Mutating a helical minibinder against Facklamia ribonuclease 3

The target, ribonuclease 3 from Facklamia: MQSLHAFLKDQFKIKFNNKDLCQQAFYHTSYVNENRRLIAIGSNERLEFLGDAVLEILVSNFLFNTYPNEPEGTLSRMRAQLVREDSLAHLARCMHFEDYLRLGKGELASHSNQRDSLLSDCFEAFLGALYLDQGIDICQAFLNQLFLSKHQHFLKSAKQDYKTKFQELVQENGSVKIEYQLLEKSGPAHHQLFTVSLSLEGKTIAKASGYSKKDAEMLAAKEGIKVYLEGKDN

The starting binder, 83 residues long: MSSRERRRRLAEIRAELRRLMKRVHELDAELERFDAIFDALGPNLENPANKKRWQETYEKYKVVDAEYERIHDRAIELVDMMR

This is the structural model for those sequences.
């Protein structure tokens, strides 16, 4: 927890008045059940409930003011994409929340601290704690810096399935080995860029970068289609 | 269908797919330019001039994105036809 508070101060100029409230955001119910001394503090579930509402209002207000010509249906779809479980889990990982999440022994043994659902819940719980400790304006500033200044990258369509289509293209006449490899993560901790290589039978044919491993792999596959087709014609 | 007819049809599909993927990559370059503008404006959207520029850029982006989606959908259809 001391490293989280240093990170919050250095990157976001946030200093919790009540550090126990911040710590509560990381207490999964399984951990509290195994650590009865924590009953007075409690689990993160009620903080998650509150944080969900804080997130909804701040994202809704942002979209309303940023996209004045879009109808309600489009705004609702954008909001759903921005607050989707994988989006929030990504933000939690940018904050290194997997290192602070407290789980019971059974949950920890299954590496549950890396699951999107628990990290997403933890992000909302943290926002609930931040709201109670610092108020709505600090929550807005936090989300603007971490998330909303680059929200368009979370709105990119997932309907393009270049990975599947690349596989179909290169394997039309038989089995071909396709490999994706993460080469690096770069950029600021709250908006990391993932660089991935795509290899066909051990030979690298494309590289791409994205704000998630999944997005980088999809973009590498898109480039791979072009490279593969150009190679067939030459 | 004869083997010759199948090979000719596949060659035609591959040629069209190549043209479409070339156009997709050209549109990707335009979309990346829009993304750079959005990245520059995003941190300061409370500034009215930046918000106006964002909204103007977004309307142009929508036109390019719509063309991209149409061409992409056609490219996917062509890949499916090669099976």
């Amino acid at each position: 927890m001391q490293s989280l508070h240093a990170f919050l101060k250095d990157q976001f100029k946030i200093k919790f008045n009540n550090k126990d409230l911040c710590q509560q955001a990381f207490y999964h119910t399984s951990y509290v059940n195994e650590n009865r001394r924590l009953i007075a503090i409690g689990s993160n579930e009620r903080l998650e409930f509150l944080g969900d509402a804080v997130l909804e209002i701040l994202v809704s207000n942002f979209l309303f003011n940023t996209y004045p010509n879009e109808p309600e249906g489009t705004l609702s779809r954008m909001r759903a994409q921005l607050v989707r479980e994988d989006s929030l889990a990504h933000l939690a990982r940018c904050m290194h929340f997997e290192d602070y999440l407290r789980l019971g022994k059974g949950e920890l043994a299954s590496h549950s601290n890396q699951r999107d659902s628990l990290l997403s819940d933890c992000f909302e719980a943290f926002l609930g704690a931040l709201y109670l400790d610092q108020g709505i304006d600090i929550c807005q500033a936090f989300l603007n810096q971490l998330f909303l200044s680059k929200h368009q990258h979370f709105l990119k369509s997932a309907k393009q399935d270049y990975k599947t289509k690349f596989q179909e293209l290169v394997q039309e006449n038989g089995s071909v080995k396709i490999e994706y490899q993460l080469l690096e993560k770069s950029g600021p901790a709250h908006h990391q860029l993932f660089t991935v290589s795509l290899s066909l039978e051990g030979k690298t044919i494309a590289k791409a970068s994205g704000y998630s491993k999944k997005d980088a792999e999809m973009l590498a596959a898109k480039e791979g289609i072009k490279v593969y087709l150009e190679g067939k014609d030459n | 269908m004869s083997s010759r007819e199948r090979r000719r049809r596949l060659a035609e599909i591959r040629a069209e797919l190549r043209r479409l993927m070339k156009r997709v990559h050209e549109l990707d370059a335009e979309l990346e330019r829009f993304d750079a503008i959005f990245d520059a404006l995003g941190p300061n959207l409370e500034n009215p001039a930046n918000k106006k520029r964002w909204q103007e850029t977004y309307e142009k982006y929508k036109v390019v994105d719509a063309e991209y989606e149409r061409i992409h959908d056609r490219a996917i259809e062509l890949v499916d036809m090669m099976r």

The binder lays two helices, joined by a loop, across an extended and mostly helical site. Its loop end meets the target around Phe62, Thr66 to Glu70, and His151 to Lys156. Further along, its helices face the target's Gln160 to Glu172 and Lys222 to Asp233, where charged side chains surround Tyr162, Ile225 and Leu229. Every structure and every effect on binding described here is computed, not measured. Each mutant is made from the best design so far, called the reference, which at first is the starting binder.

1. Introduced into this binder, D39F is a large setback for predicted binding. Asp39, on the binder's first helix, hydrogen-bonds to the target's Gln152 and His153. Phenylalanine cannot make those bonds and brings a bulky ring to a polar spot, which may be why the mutant finds no reliable placement. The reference stands.

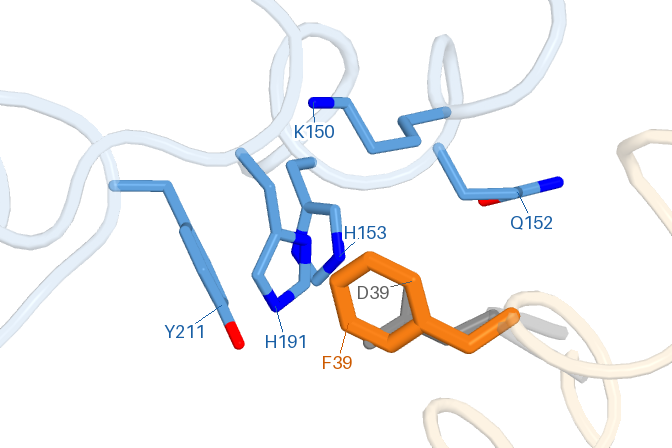
D39F near the target's Gln152 and His153, with the old side chain gray, the new one orange and target residues blue. In every panel, a dashed line is a polar contact in that particular model; a bond that most other predictions lack is treated as absent in the text.

2. Benchmarked against the reference, R14K+H25W+W54N ranks lower for predicted binding. In the reference, the binder's Arg14 pairs with target Glu172, its His25 rests on target Lys222, Glu223 and Lys226, and its Trp54 lies against target Thr66, Tyr67, His151 and Gln152. The mutant's contacts are too uncertain to read. Losing the broad ring at 54 is a plausible cost, but the three mutations cannot be separated, and none is kept.

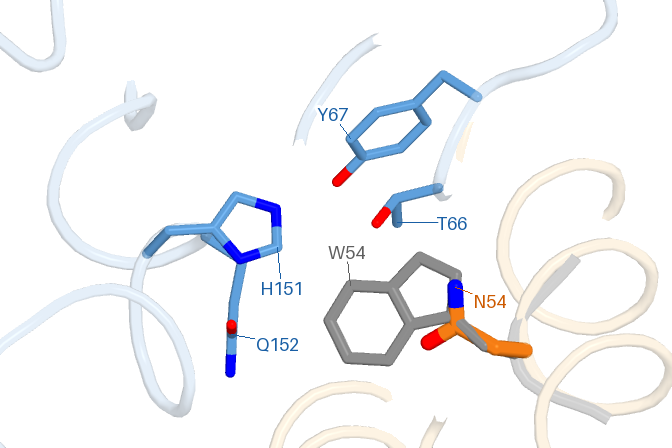
W54N, laid onto the reference pose, with the target's Thr66, Tyr67, His151 and Gln152.

3. The L45F+Y58I mutant is one to drop, as it is predicted to bind far worse. The binder's loop residue Leu45 normally meets target Phe62, while its Tyr58 lies against target Tyr67 and Glu70 and hydrogen-bonds to the latter. No dependable complex emerges for the mutant. Isoleucine has neither ring nor hydroxyl, and phenylalanine may crowd the loop, so either could be responsible.

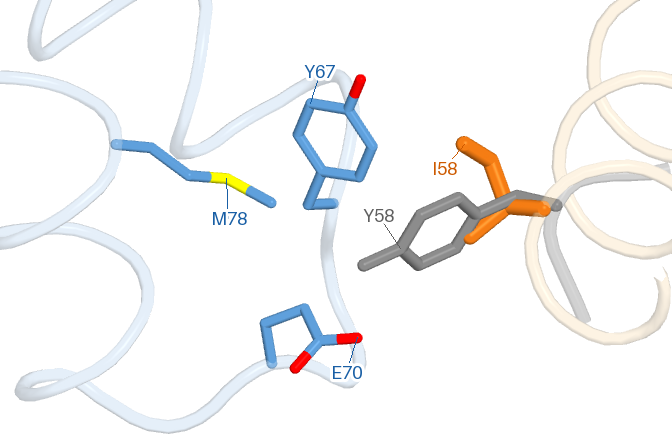
Y58I, laid onto the reference pose, with the target's Tyr67, Glu70 and Met78.

4. In this binder, K62Y is a large setback for modelled binding. The binder's Lys62 forms a salt bridge with target Glu70, and with tyrosine in its place the binder has no well-defined position. A rigid, neutral ring is presumably a poor substitute for a flexible positive side chain beside that carboxylate. Lysine stays.

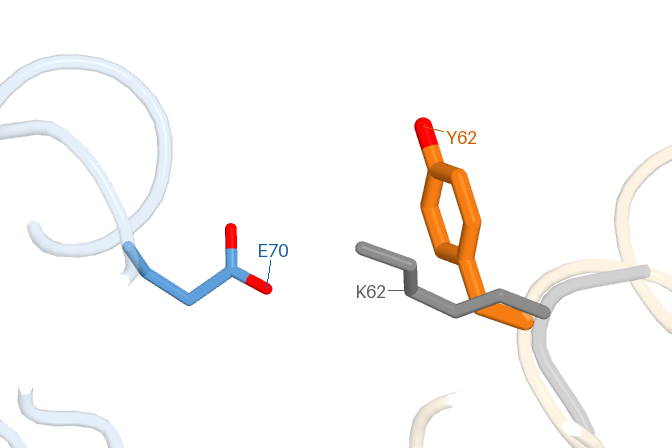
K62Y beside the target's Glu70.

5. Compared with the reference, Y58N ranks far lower for predicted binding, and is discarded. The mutant cannot be placed with confidence, and this time binder position 58 alone is responsible. Asparagine can donate a hydrogen bond, but it is probably too short to reach target Glu70 or cover target Tyr67 as the tyrosine does.

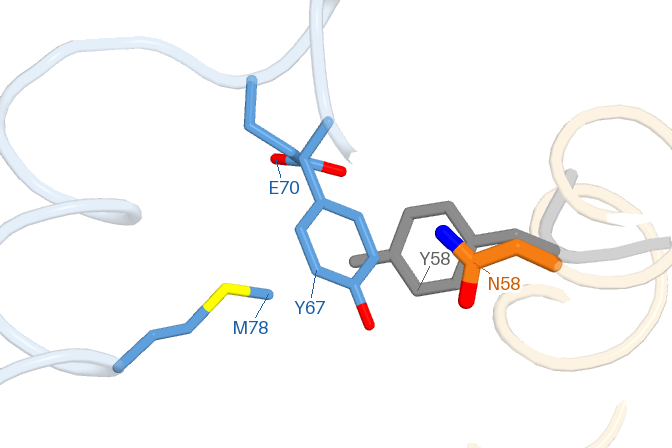
Y58N, superimposed on the reference pose, with the target's Tyr67, Glu70 and Met78.

6. The P43V+Y58F+E69Y mutant is dropped, with far worse computed binding. The binder's Pro43 and Glu69 only graze target Ser149 and Gln160, respectively, and the mutant has no trustworthy pose to compare. Phenylalanine at 58 keeps the ring but loses the hydroxyl that bonds to target Glu70. That suggests the bond matters, although removing a loop proline or adding a ring at 69 could also hurt.

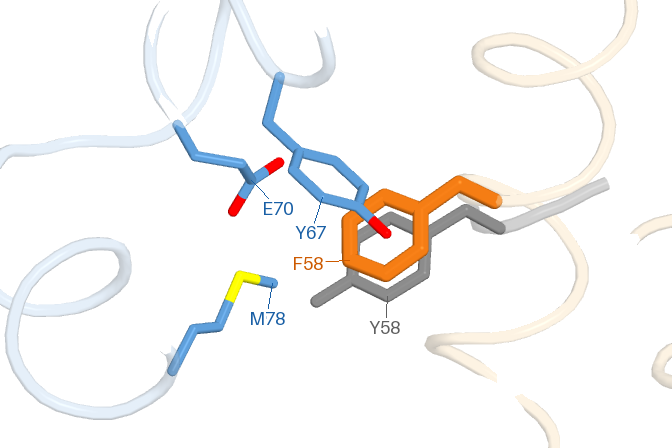
Y58F with the target's Tyr67, Glu70 and Met78.

7. Introduced together, L17V+K62A are a setback for predicted binding. The binder's Leu17 sits against target Leu229, which the shorter valine hardly reaches, and its Ala62 gives up the salt bridge to target Glu70. The pose shifts: binder Met21 moves from target Ile225 to Lys226 and Leu229, binder His25 bonds to target Glu230, and binder Arg14 leaves target Glu172. The new contacts apparently do not repay the losses, and the reference is unchanged.

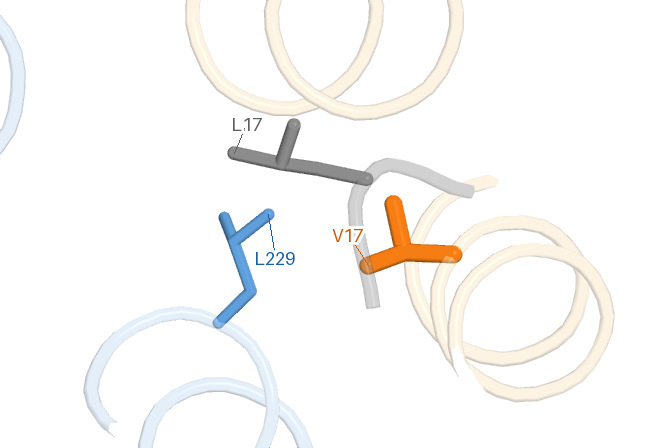
L17V beside the target's Leu229.

8. Set against the reference, W54N+Y68D ranks lower for modelled binding. Where the binder's Trp54 makes broad contact, asparagine merely brushes target Thr66, Tyr67 and His151. Aspartate at 68 loses the tyrosine's hydrogen bonds to target Tyr162 and Lys222, and scarcely reaches the lysine despite its opposite charge. The bonds from binder Asp39 to target Gln152 and from binder Tyr58 to target Glu70 also go, though some new contacts form nearby. Both replacements look too short, and neither is kept.

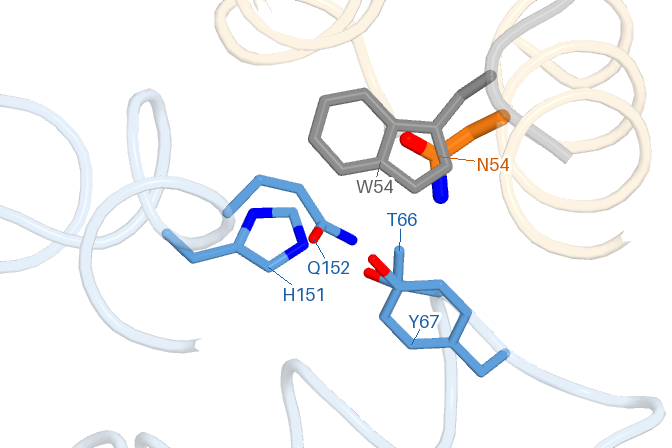
W54N with the target's Thr66, Tyr67, His151 and Gln152.

9. The L45P mutant is one to drop, expected to bind far worse. The binder's Leu45 provides a hydrophobic contact with target Phe62, and the proline version settles into no convincing pose. Proline both shortens the side chain's reach and restricts the backbone, so the cause could be the lost contact, a reshaped loop, or both.

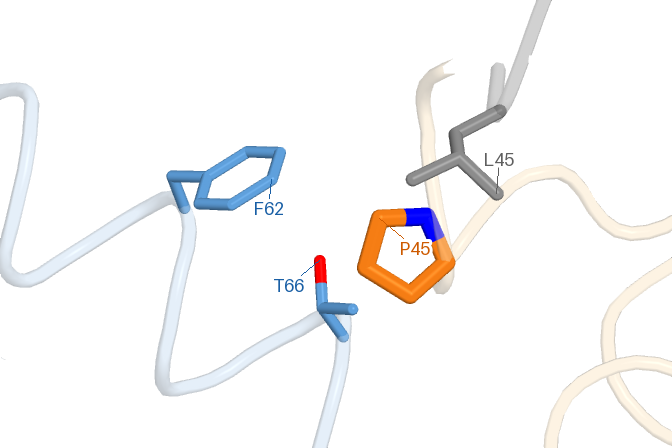
L45P, laid onto the reference pose, with the target's Phe62 and Thr66.

10. Introduced into this binder, G42H+Q55T+M82N is a large setback for computed binding. In the reference, binder Gly42 just reaches target Ser149, binder Gln55 bonds to the backbone of target Thr66 and leans on target Pro68, and binder Met82 meets target Leu169. Histidine may not fit where glycine does, threonine is shorter than glutamine, and asparagine is a poor partner for leucine. Without a reliable mutant pose these remain guesses, and all three are set aside.

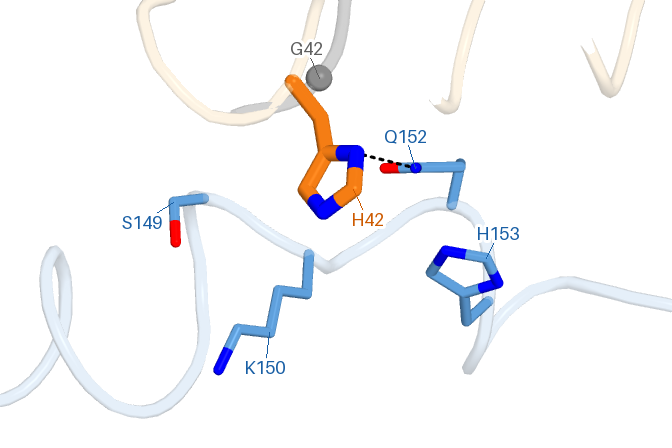
G42H with the target's Ser149, Lys150, Gln152 and His153.

11. Benchmarked against the reference, Q55S+Y58V+E69I ranks far lower for predicted binding, and is not kept. Its placement is unresolved. Valine at binder position 58 has no ring for target Tyr67 and no donor for target Glu70, in line with the earlier losses there. Serine at 55 may also fall short of the target's Thr66 backbone, while position 69 has only its light touch on target Gln160 to lose.

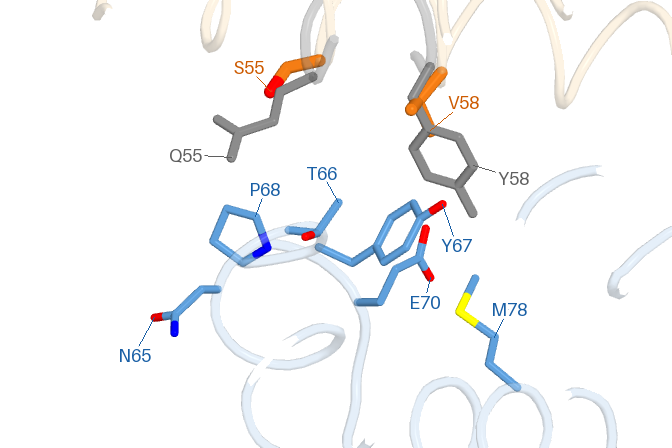
Y58V and Q55S, laid onto the reference pose, with the target's Thr66, Tyr67, Pro68 and Glu70.

12. The Y68L+V79I+M82A mutant is dropped, being predicted to bind worse. Leucine cannot make binder Tyr68's hydrogen bonds to target Tyr162 and Lys222. Isoleucine adds bulk where binder Val79 meets target Lys165, and alanine removes most of the side chain facing target Leu169. The modelled complex is too uncertain to show which matters, and the starting binder remains the reference.

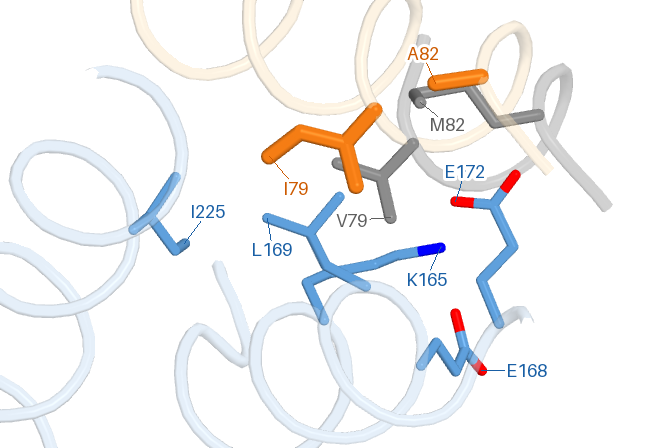
V79I and M82A with the target's Lys165, Glu168, Leu169 and Glu172.

13. Introduced on its own, Y58W is an improvement for predicted binding. Tryptophan keeps the contact with target Tyr67 and the hydrogen bond to target Glu70, and also reaches target Met78. Like tyrosine, it combines a ring with a donor, which probably sets it apart from the other replacements here. The pose also shifts: binder Leu17 moves from target Leu229 to Lys232 and Asp233, binder Arg18 bonds to the backbone of target Asp233, and binder Arg14 loses its salt bridge to target Glu172. The gain may therefore not be wholly local. This mutant becomes the reference.

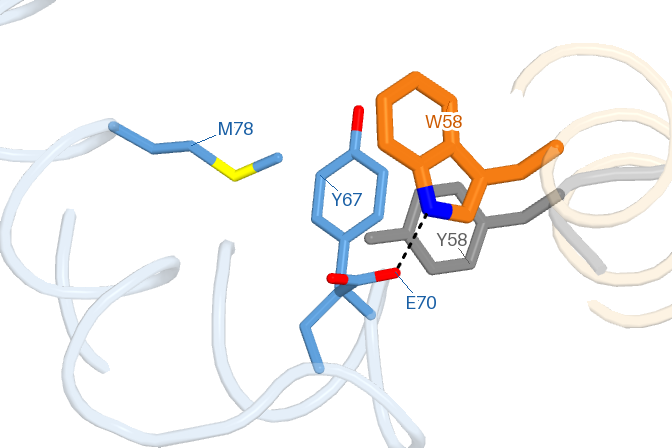
Y58W with the target's Tyr67, Glu70 and Met78.

14. Against the new reference, W54F+D80K ranks about equally for predicted binding. Phenylalanine at 54 meets the same target residues as tryptophan, namely Thr66, Tyr67, His151 and Gln152, so a smaller ring seems sufficient. Lysine at 80 removes a negative charge near target Glu172 but makes only glancing contact with it. Other contacts come and go, including a lost bond from binder Asp39 to target Gln152. Neither mutation is carried forward.

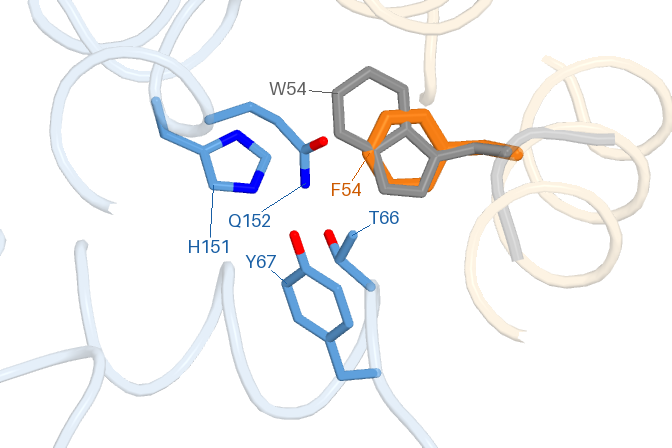
W54F with the target's Thr66, Tyr67, His151 and Gln152.

15. The W54Y+W58Y+H72L mutant is a keeper, predicted to bind better. The binder's Tyr54 gives up target His151 and Gln152 but stays against Thr66 and Tyr67, hydrogen-bonding to the latter. Position 58 returns to tyrosine, losing target Met78 while holding Tyr67 and Glu70. Binder Leu72 rests on target Ile225 as the histidine does, and may suit that hydrophobic partner better. Elsewhere, binder Asp28 gains a salt bridge to target Lys222, and binder Pro43 closes on target Ser149. No single mutation can take the credit, and all three enter the reference.

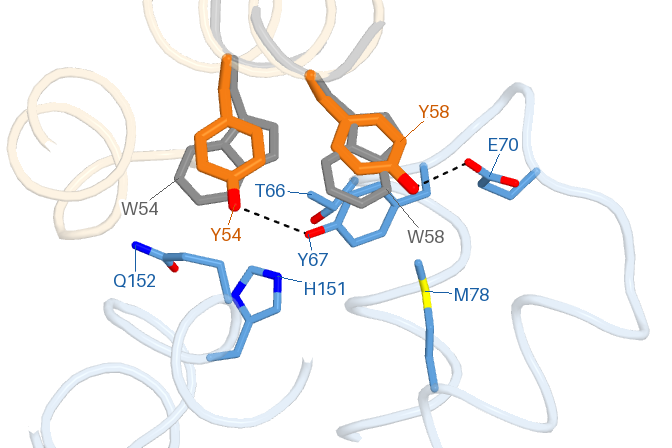
W54Y and W58Y with the target's Thr66, Tyr67, Glu70, Met78 and His151.

16. Introduced into this reference, L45A+D65S is a large setback for modelled binding. Alanine at 45 loses the leucine's hold on target Phe62, and although binder Pro43 now meets that ring, it apparently cannot compensate. Serine at 65 trades the aspartate's hydrogen bond to target Gln160 for a faint contact with target Lys159. The salt bridge from binder Asp28 to target Lys222 also disappears. Either mutation could be costly, and both are discarded.

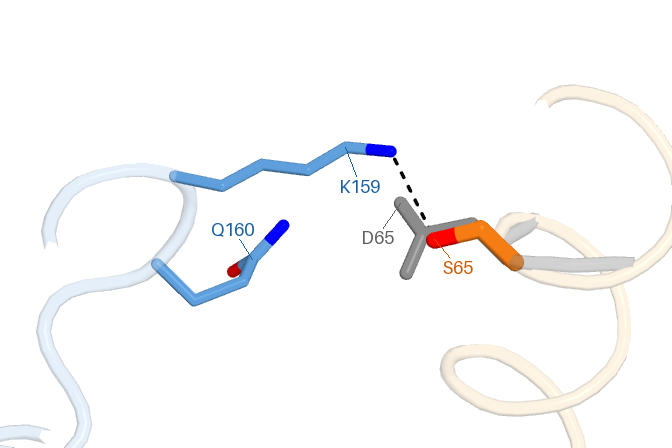
D65S with the target's Lys159 and Gln160.

17. Benchmarked against the reference, Y54F+Y68F ranks higher for predicted binding. Each mutation removes a hydroxyl and keeps a ring. The binder's Phe54 loses the hydrogen bond to target Tyr67 but contacts target His151 as well as Thr66 and Tyr67. Its Phe68 lies along target Lys222, just as the reference's tyrosine does. Binder Asp65 gains a salt bridge to target Lys159, and binder Leu72 and Ile76 gain contacts with target Tyr162 and Ile225, respectively. The rings seem to matter more than the hydroxyls in this pose, though the two effects are not separated. Both mutations are kept.

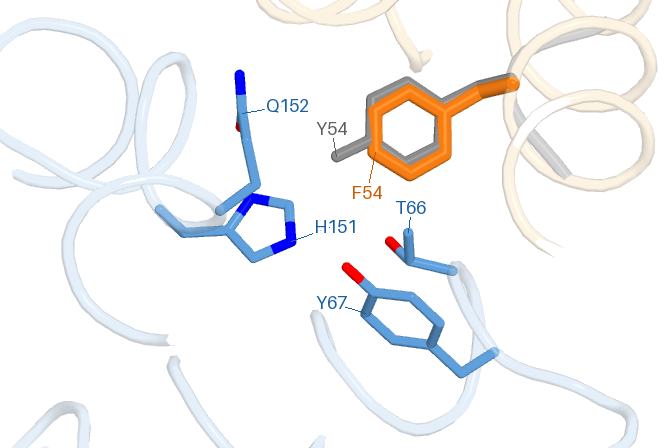
Y54F with the target's Thr66, Tyr67, His151 and Gln152.

The best design overall is mutant 17: MSSRERRRRLAEIRAELRRLMKRVHELDAELERFDAIFDALGPNLENPANKKRFQETYEKYKVVDAEFERILDRAIELVDMMR

It differs from the start by W54F+Y68F+H72L. Its predicted binding is far better than the starting binder's, and its interface is modelled with confidence.

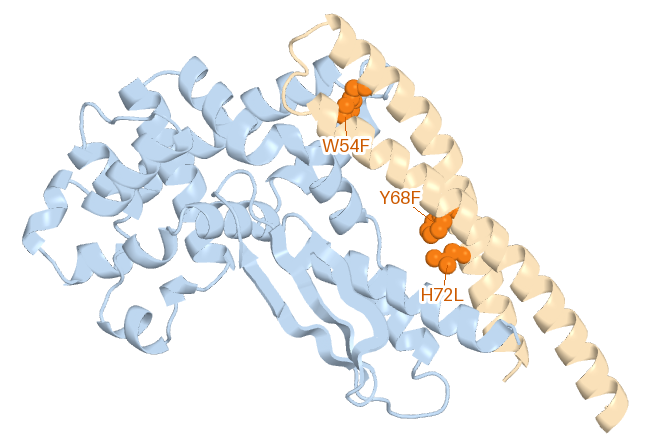
The whole final complex, with the target pale blue, the binder pale orange and the side chains that differ from the start as orange spheres.

For this target, the predictions favor a firm hold at the binder's loop end. Position 58 wants an aromatic ring with a hydrogen-bond donor, tyrosine or tryptophan, to engage target Tyr67 and Glu70 together. Position 54 appears to want a ring against target Thr66 and Tyr67, with no donor required. Single mutations also support keeping the binder's Leu45 against target Phe62, its Asp39 beside target Gln152 and His153, and its Lys62 paired with target Glu70.

Further along, on evidence from combined mutations only, the predictions favor a ring at binder position 68 against target Lys222 and leucine at 72 against target Tyr162 and Ile225. In the final model, the binder's acidic residues at 28, 35, 65, 69 and 73 also pair with target lysines, though none is tested alone. The changes to avoid are aromatic rings in place of the charges at 39 and 62, proline and probably alanine at 45, and small or non-aromatic side chains at 58 and probably at 54 and 68.